A binder for this site has to cover exposed aromatic and aliphatic side chains while also satisfying the amides, carboxylates and backbone groups scattered among them. The target is a DUF3221 domain-containing protein from Paenibacillus, and the site spans a helix, parts of strands and the neighboring loops. All structures and outcomes here come from a prediction model rather than from measurement, so real binding may differ.

The target sequence, which may be one domain of the protein, is: MSKIMMWLFVLLAWIAGPPSPDRAAEERWDVKEGYVVAKEDGRVLAVRDKVPDRHTPLNRILEEAMPNAIWLTVSPADYHAVEIRDHIGISIPNGAINQSYPAQAAADVKKLNSP

The starting binder is a nanobody: QVQLQESGGGLVQPGGSLRLSCAASGFTFSDYWMYWVRQAPEKGLEWVSTIFPSGSKAYYKDSVKGRFTVSRDNAKNTLYLQMNSLKPEDAAQYYCAKAYSPIPPGINEGGSGFYRGQGTQVTVSS

Modelled complex:
């Protein structure tokens, strides 16, 4: 009886597959890469997905990106090394992210596509 | 000059409800992302909620999601926070906040980059 129940448990997990997680959980951004959409006072605003139309207003970008937008406080060198629309690598010490929208963290960033 | 005036705080039992209001003036309210933030004694400022300029979308701190609802009435220049199922950990001074510019800077523990009112106290008795 218990052996059959263990088999059924394993079989149900394999056959049914995991329940479809809610979209927010499946789409959680790991914040290892992103696209620059604004820069201000030593901070770089990044979103998860490339914005296809370069003329999209910033408020529209942020409405579409929710919850996947983050202000990154960076060194002066990193700040000047990246530009709006760049694809960047992001490293957040200890994964320390202040939850808000946009989110906030101190980070190191680098441009990913060298010219 | 920007003015934000919070009201609607009070004493409530655990599981109770409160509705906060924030009257705004001195800027074009409908152009700005608005925020609710809170501060418990001897703690830093904590983000609670963000609402889009139009009021069409909102985003919440995980611990309040499903219990709190932010809304706005752009015709009345008023921001609201409906708080249900209140817990002792929700006790704090609550502030509405407006960034210096329409671009939302996020909320940080130092409170830089935004205006806030004097706040309204929410107390949850155990």

Numbering is sequential along each chain and follows no antibody scheme. Each mutant is made from the best design so far, called the reference, and is compared with it.

N108H changes a CDR3 asparagine that only grazes the target's Gln104. The mutation is predicted to be harmless but brings no gain, so the reference stays. His108 rests against the target's Asn98 and Gln104, and this added contact apparently counts for little.

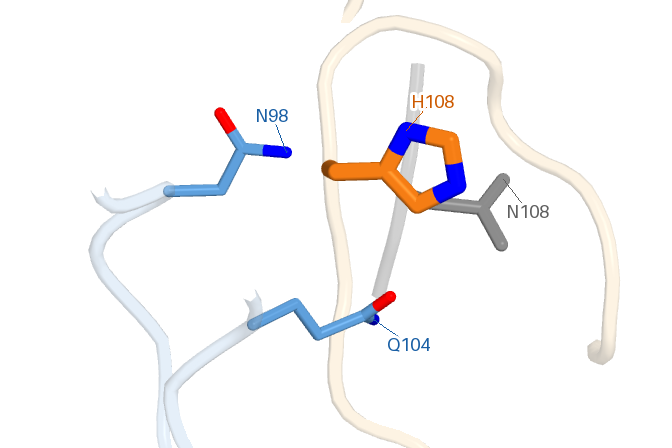
N108H is shown with the old side chain in gray, the new one in orange, and target residues Asn98 and Gln104 in blue. Dashes in these pictures mark polar contacts in a single prediction; some don't hold up in repeat predictions, and the text doesn't count them.

P104M, P105D and I107T alter CDR3 together. Binder Pro104 lies against the target's Leu62 and Pro102, and the backbones of Pro104, Pro105 and Ile107 hydrogen-bond to target Trp71, Arg43 and Gln104, respectively. This mutant ranks far lower. The model cannot place it reliably, perhaps because removing both prolines loosens the loop that presents those backbone groups, though no single mutation can be blamed.

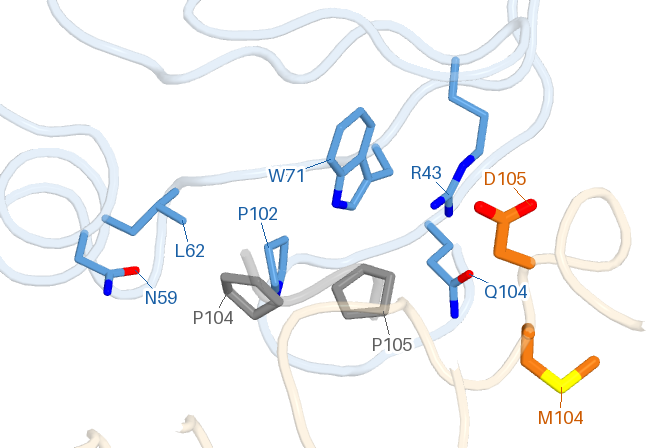
P104M and P105D are overlaid on the reference pose, near target Arg43, Leu62, Trp71 and Pro102.

In CDR1, W33D replaces a tryptophan that hydrogen-bonds to the target's Asn59 and presses against that residue, Leu62 and Tyr101. It is expected to reduce affinity sharply. No dependable binding mode emerges. A small, charged aspartate probably cannot stand in for an indole that supplies both a broad nonpolar face and a hydrogen-bond donor.

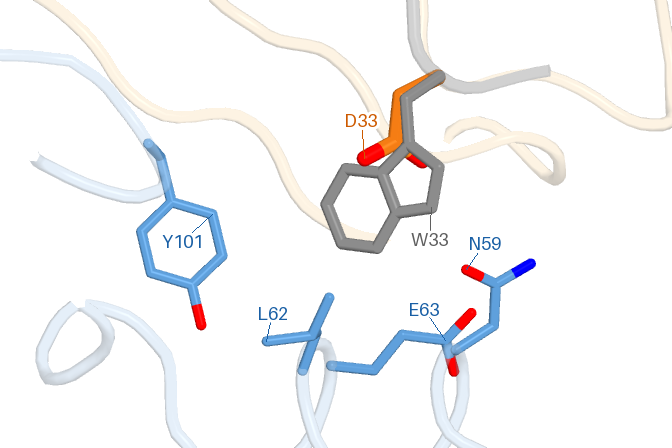
W33D is laid onto the reference pose among target Asn59, Leu62, Glu63 and Tyr101.

Nearby, Y35I swaps out a CDR1 tyrosine that has only light contact with target Tyr101 and Pro102. The change is predicted to be very harmful, and the binder's position becomes uncertain. Such faint contacts do not explain so large a loss; the ring may help support the surrounding binder surface.

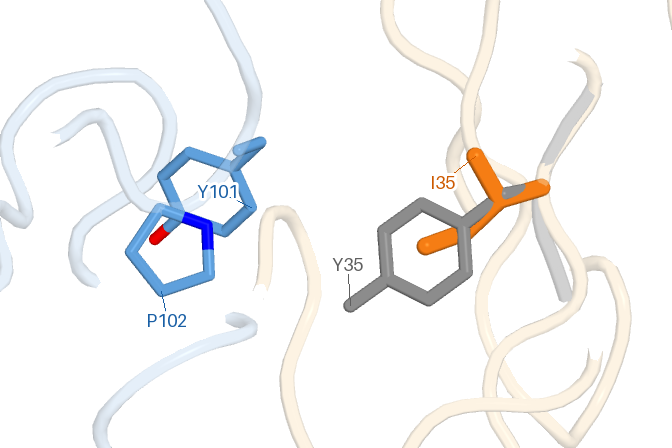
Y35I is superimposed on the reference pose beside target Tyr101 and Pro102.

T50A trims a CDR2 threonine that sits against the target's Tyr101. The mutant ranks lower and has no well-defined placement. Alanine lacks the threonine's hydroxyl and branching methyl, so it plausibly leaves a gap beside the target's ring.

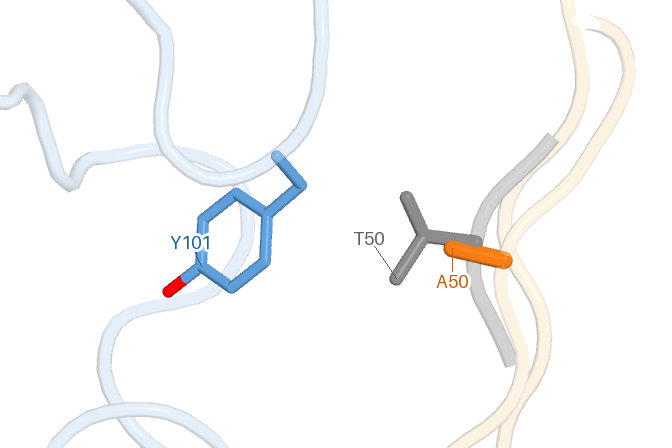
T50A appears next to target Tyr101.

N108G removes the side chain of the CDR3 asparagine that brushes target Gln104. Predicted affinity is about the same, and the mutation is not kept. Glycine retains the same marginal contact, which suggests that the asparagine's amide contributes little.

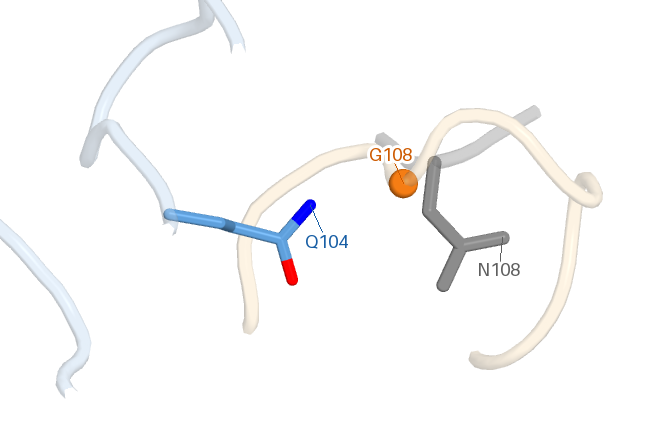
N108G is shown near target Gln104, with the old binder laid onto the new pose.

Y35R puts arginine in place of the CDR1 tyrosine that skirts target Tyr101 and Pro102. It ranks much lower, with no trustworthy docking geometry. Since neither a branched hydrocarbon nor a long cation substitutes, the position seems to need something particular to tyrosine, such as its flat ring or its hydroxyl.

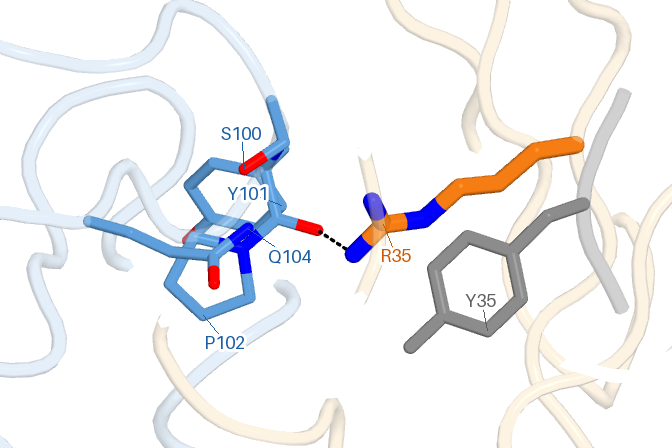
Y35R is drawn with target Ser100, Tyr101, Pro102 and Gln104.

F52W and A58K in CDR2 are combined with I107T in CDR3. Binder Phe52 leans on target Glu63 and Met66, Ala58 just reaches that methionine, and the Ile107 backbone bonds to target Gln104. Together they are predicted to be strongly harmful. The complex is too uncertain to interpret, so added bulk, added charge and an altered CDR3 all remain possible causes.

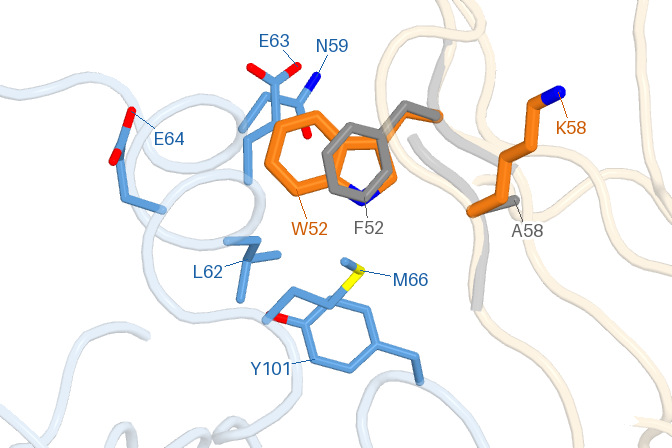
F52W and A58K are placed on the reference pose near target residues including Glu63, Met66 and Tyr101.

Another combination is W33S, P104W and G106L. Binder Trp33 covers target Asn59, Leu62 and Tyr101; binder Pro104 engages target Leu62, Trp71 and Pro102; and binder Gly106 skims target Trp71, Ser100, Pro102 and Gln104. The set is expected to reduce affinity. It yields no reliable pose. Losing the CDR1 indole is a plausible contributor given W33D, but the bulkier CDR3 residues may matter too.

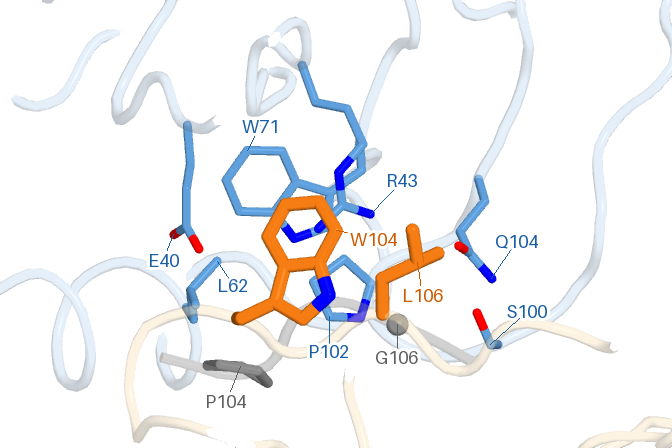
P104W and G106L are overlaid on the reference pose, with target Leu62, Trp71, Pro102 and Gln104 among the residues drawn.

I103T gives CDR3 a smaller, more polar side chain where isoleucine contacts the target's Leu58. This mutation is predicted to be helpful, and the mutant becomes the reference. Thr103 keeps that contact and also reaches target Trp71. Binder Tyr35 gains a hydrogen bond to the backbone of target Tyr101, and the backbones of binder Pro105 and Gly106 bond to target Gln104, while binder Phe52 leaves target Met66. Threonine keeps the beta branch with less bulk, which may let the loop settle more closely.

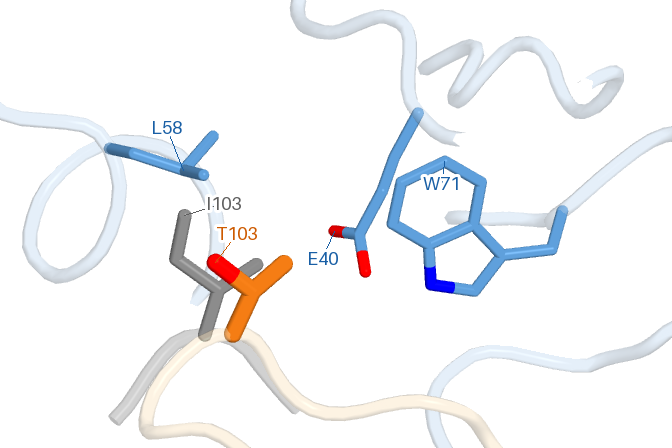
I103T is shown with target Glu40, Leu58 and Trp71.

On this Thr103 background, N108D turns the CDR3 amide at the fringe of target Gln104 into a carboxylate. The result ranks lower. Asp108 still makes only glancing contact, and binder Thr50 loses its packing against target Tyr101. Because histidine and glycine are tolerated here, albeit in the starting design, negative charge is a likelier cause than size.

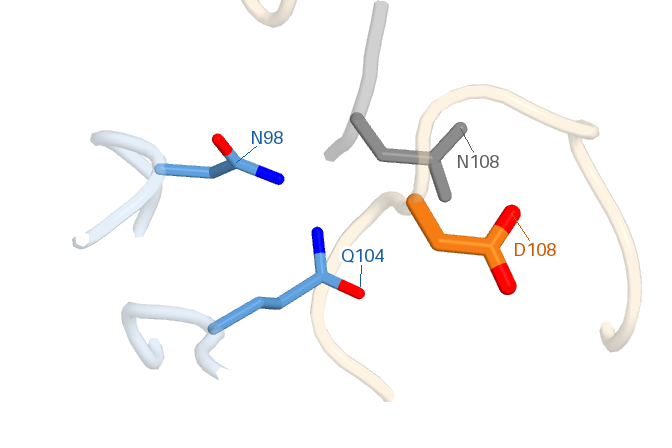
N108D sits beside target Asn98 and Gln104.

P104F replaces the CDR3 proline that nestles against target Leu62 and Pro102 and bonds through its backbone to target Trp71. A drop in affinity is expected. Phe104 instead contacts target Glu40 and Trp71, and the interface shifts. Binder Phe52, Tyr59 and Pro105 pick up packing, but the Tyr35 hydrogen bond and Thr50 contact to target Tyr101 disappear, as does the Pro105 bond to target Arg43. The compact proline probably maintains an alignment that larger residues disturb.

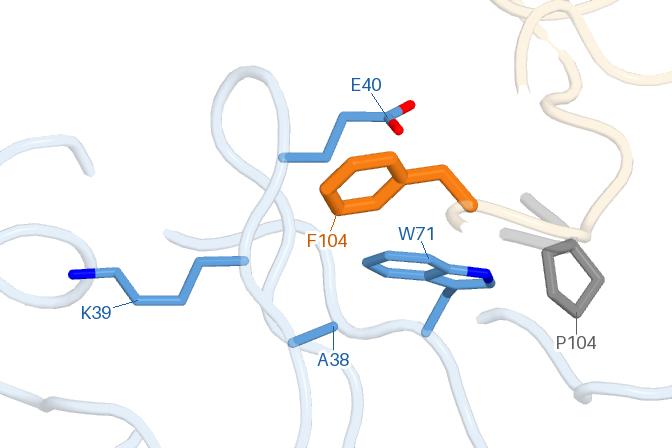
P104F is drawn near target Ala38, Lys39, Glu40 and Trp71, with the old binder laid onto the new pose.

F52N exchanges the CDR2 phenyl ring, which now rests only on target Glu63, for a small amide. It is expected to enhance affinity and joins Thr103 in the reference. Asn52 still lies against the glutamate and also hydrogen-bonds to it. A donor is likely a better neighbor for this acidic residue than a nonpolar ring.

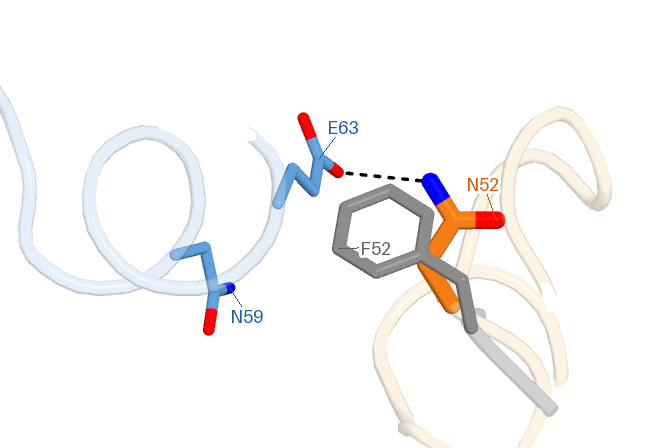
F52N appears with target Asn59 and Glu63.

N52F, A58T and T103I together amount to the starting sequence with threonine at position 58. In the reference, binder Asn52 bonds to target Glu63, Ala58 scarcely meets target Met66, and Thr103 touches target Leu58 and Trp71. The mutant ranks far lower. Phe52 regains target Met66 but makes no hydrogen bond, Ile103 loses target Trp71, and Thr58 stays peripheral. The CDR3 backbone also changes partners, with Pro105 and Gly106 releasing target Gln104. Undoing two favorable mutations probably explains much of the loss, while the effect of A58T alone is unknown.

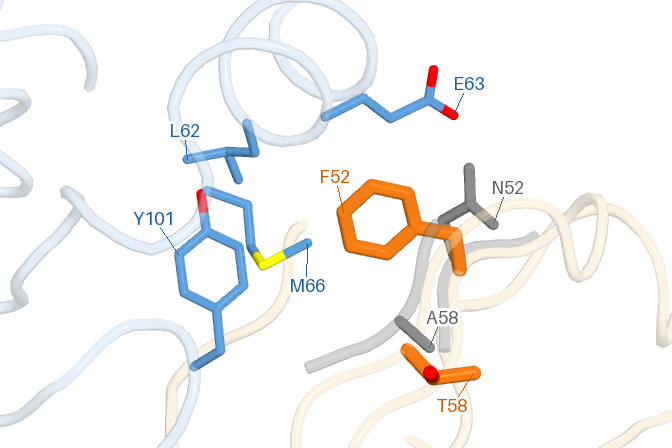
N52F and A58T are shown with target Leu62, Glu63, Met66 and Tyr101.

P105L changes the CDR3 proline whose backbone bonds to target Arg43 and Gln104. It is predicted to be harmless, without improving on the reference, and is not carried forward. Leu105 trades those bonds for packing against target Trp71, while binder Thr103 loses target Leu58. The gains and losses may roughly cancel.

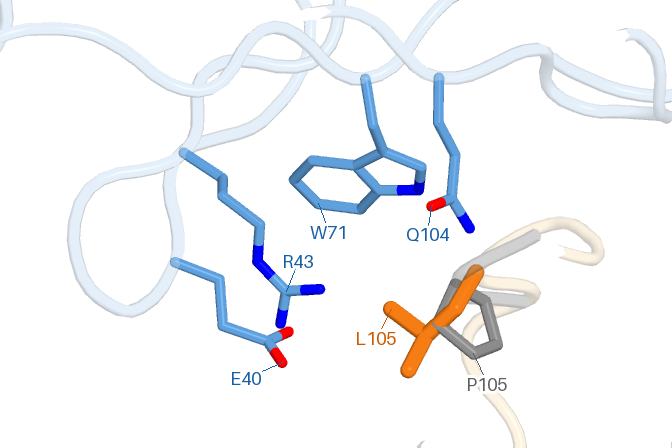
P105L is drawn among target Glu40, Arg43, Trp71 and Gln104.

Y59L in CDR2 comes with A99P and G106S in CDR3. Binder Tyr59 lies across target Met66, Pro67 and Tyr101, binder Ala99 has no consistent target contact, and the Gly106 backbone bonds to target Gln104. This mutant ranks higher and becomes the reference. Leu59 keeps target Pro67 and Tyr101, and Pro99 still has no steady partner. Ser106 hydrogen-bonds to the backbone of target Pro102 and Ala103 and rests against target Gln104, while binder Pro105 gives up its backbone bonds. The serine may anchor the loop and the new proline may stiffen it, but the three contributions cannot be separated.

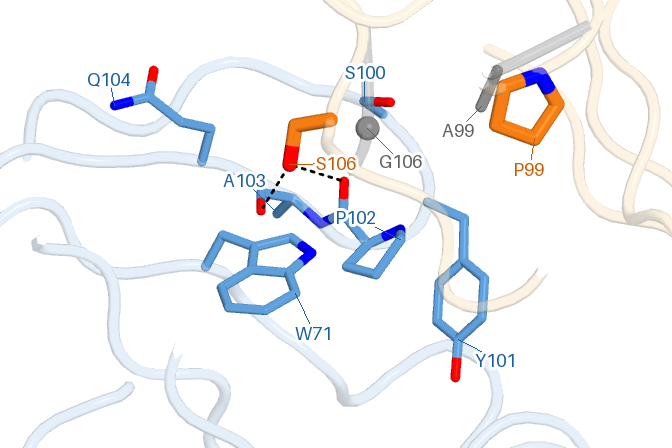
G106S and A99P are shown with target residues including Pro102, Ala103 and Gln104.

The best design overall therefore carries F52N, Y59L, A99P, I103T and G106S. It ranks far higher than the starting nanobody, and its interface is modelled with confidence.

Its sequence is: QVQLQESGGGLVQPGGSLRLSCAASGFTFSDYWMYWVRQAPEKGLEWVSTINPSGSKALYKDSVKGRFTVSRDNAKNTLYLQMNSLKPEDAAQYYCAKPYSPTPPSINEGGSGFYRGQGTQVTVSS

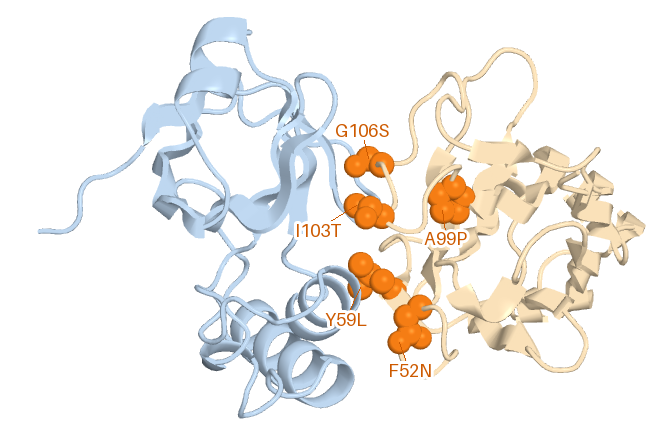
The whole final complex is shown with the target in pale blue, the binder in pale orange, and side chains that differ from the start as orange spheres.

For this target, the predictions favor a binder that surrounds the target's Tyr101. Binder Trp33 supplies a broad aromatic face there and bonds to target Asn59, binder Tyr35 adds a ring and a hydrogen bond to the target backbone, and binder Thr50 and Leu59 complete the packing. The framework contributes too, with Trp47 against target Gln99 and Ser100 and binder Asp62 bonded to that glutamine, although neither position is tested.

Around this core, the favored side chains are small and polar: a donor such as asparagine at binder position 52 facing target Glu63, threonine at 103 beside target Leu58 and, less certainly, serine at 106 along the target backbone. Proline is preferred at binder position 104, whereas 105 accepts leucine and 108 accepts histidine or glycine. The predictions argue against removing the binder's aromatics at 33 and 35, shrinking Thr50, putting a bulky residue at 104, or placing aspartate at 108.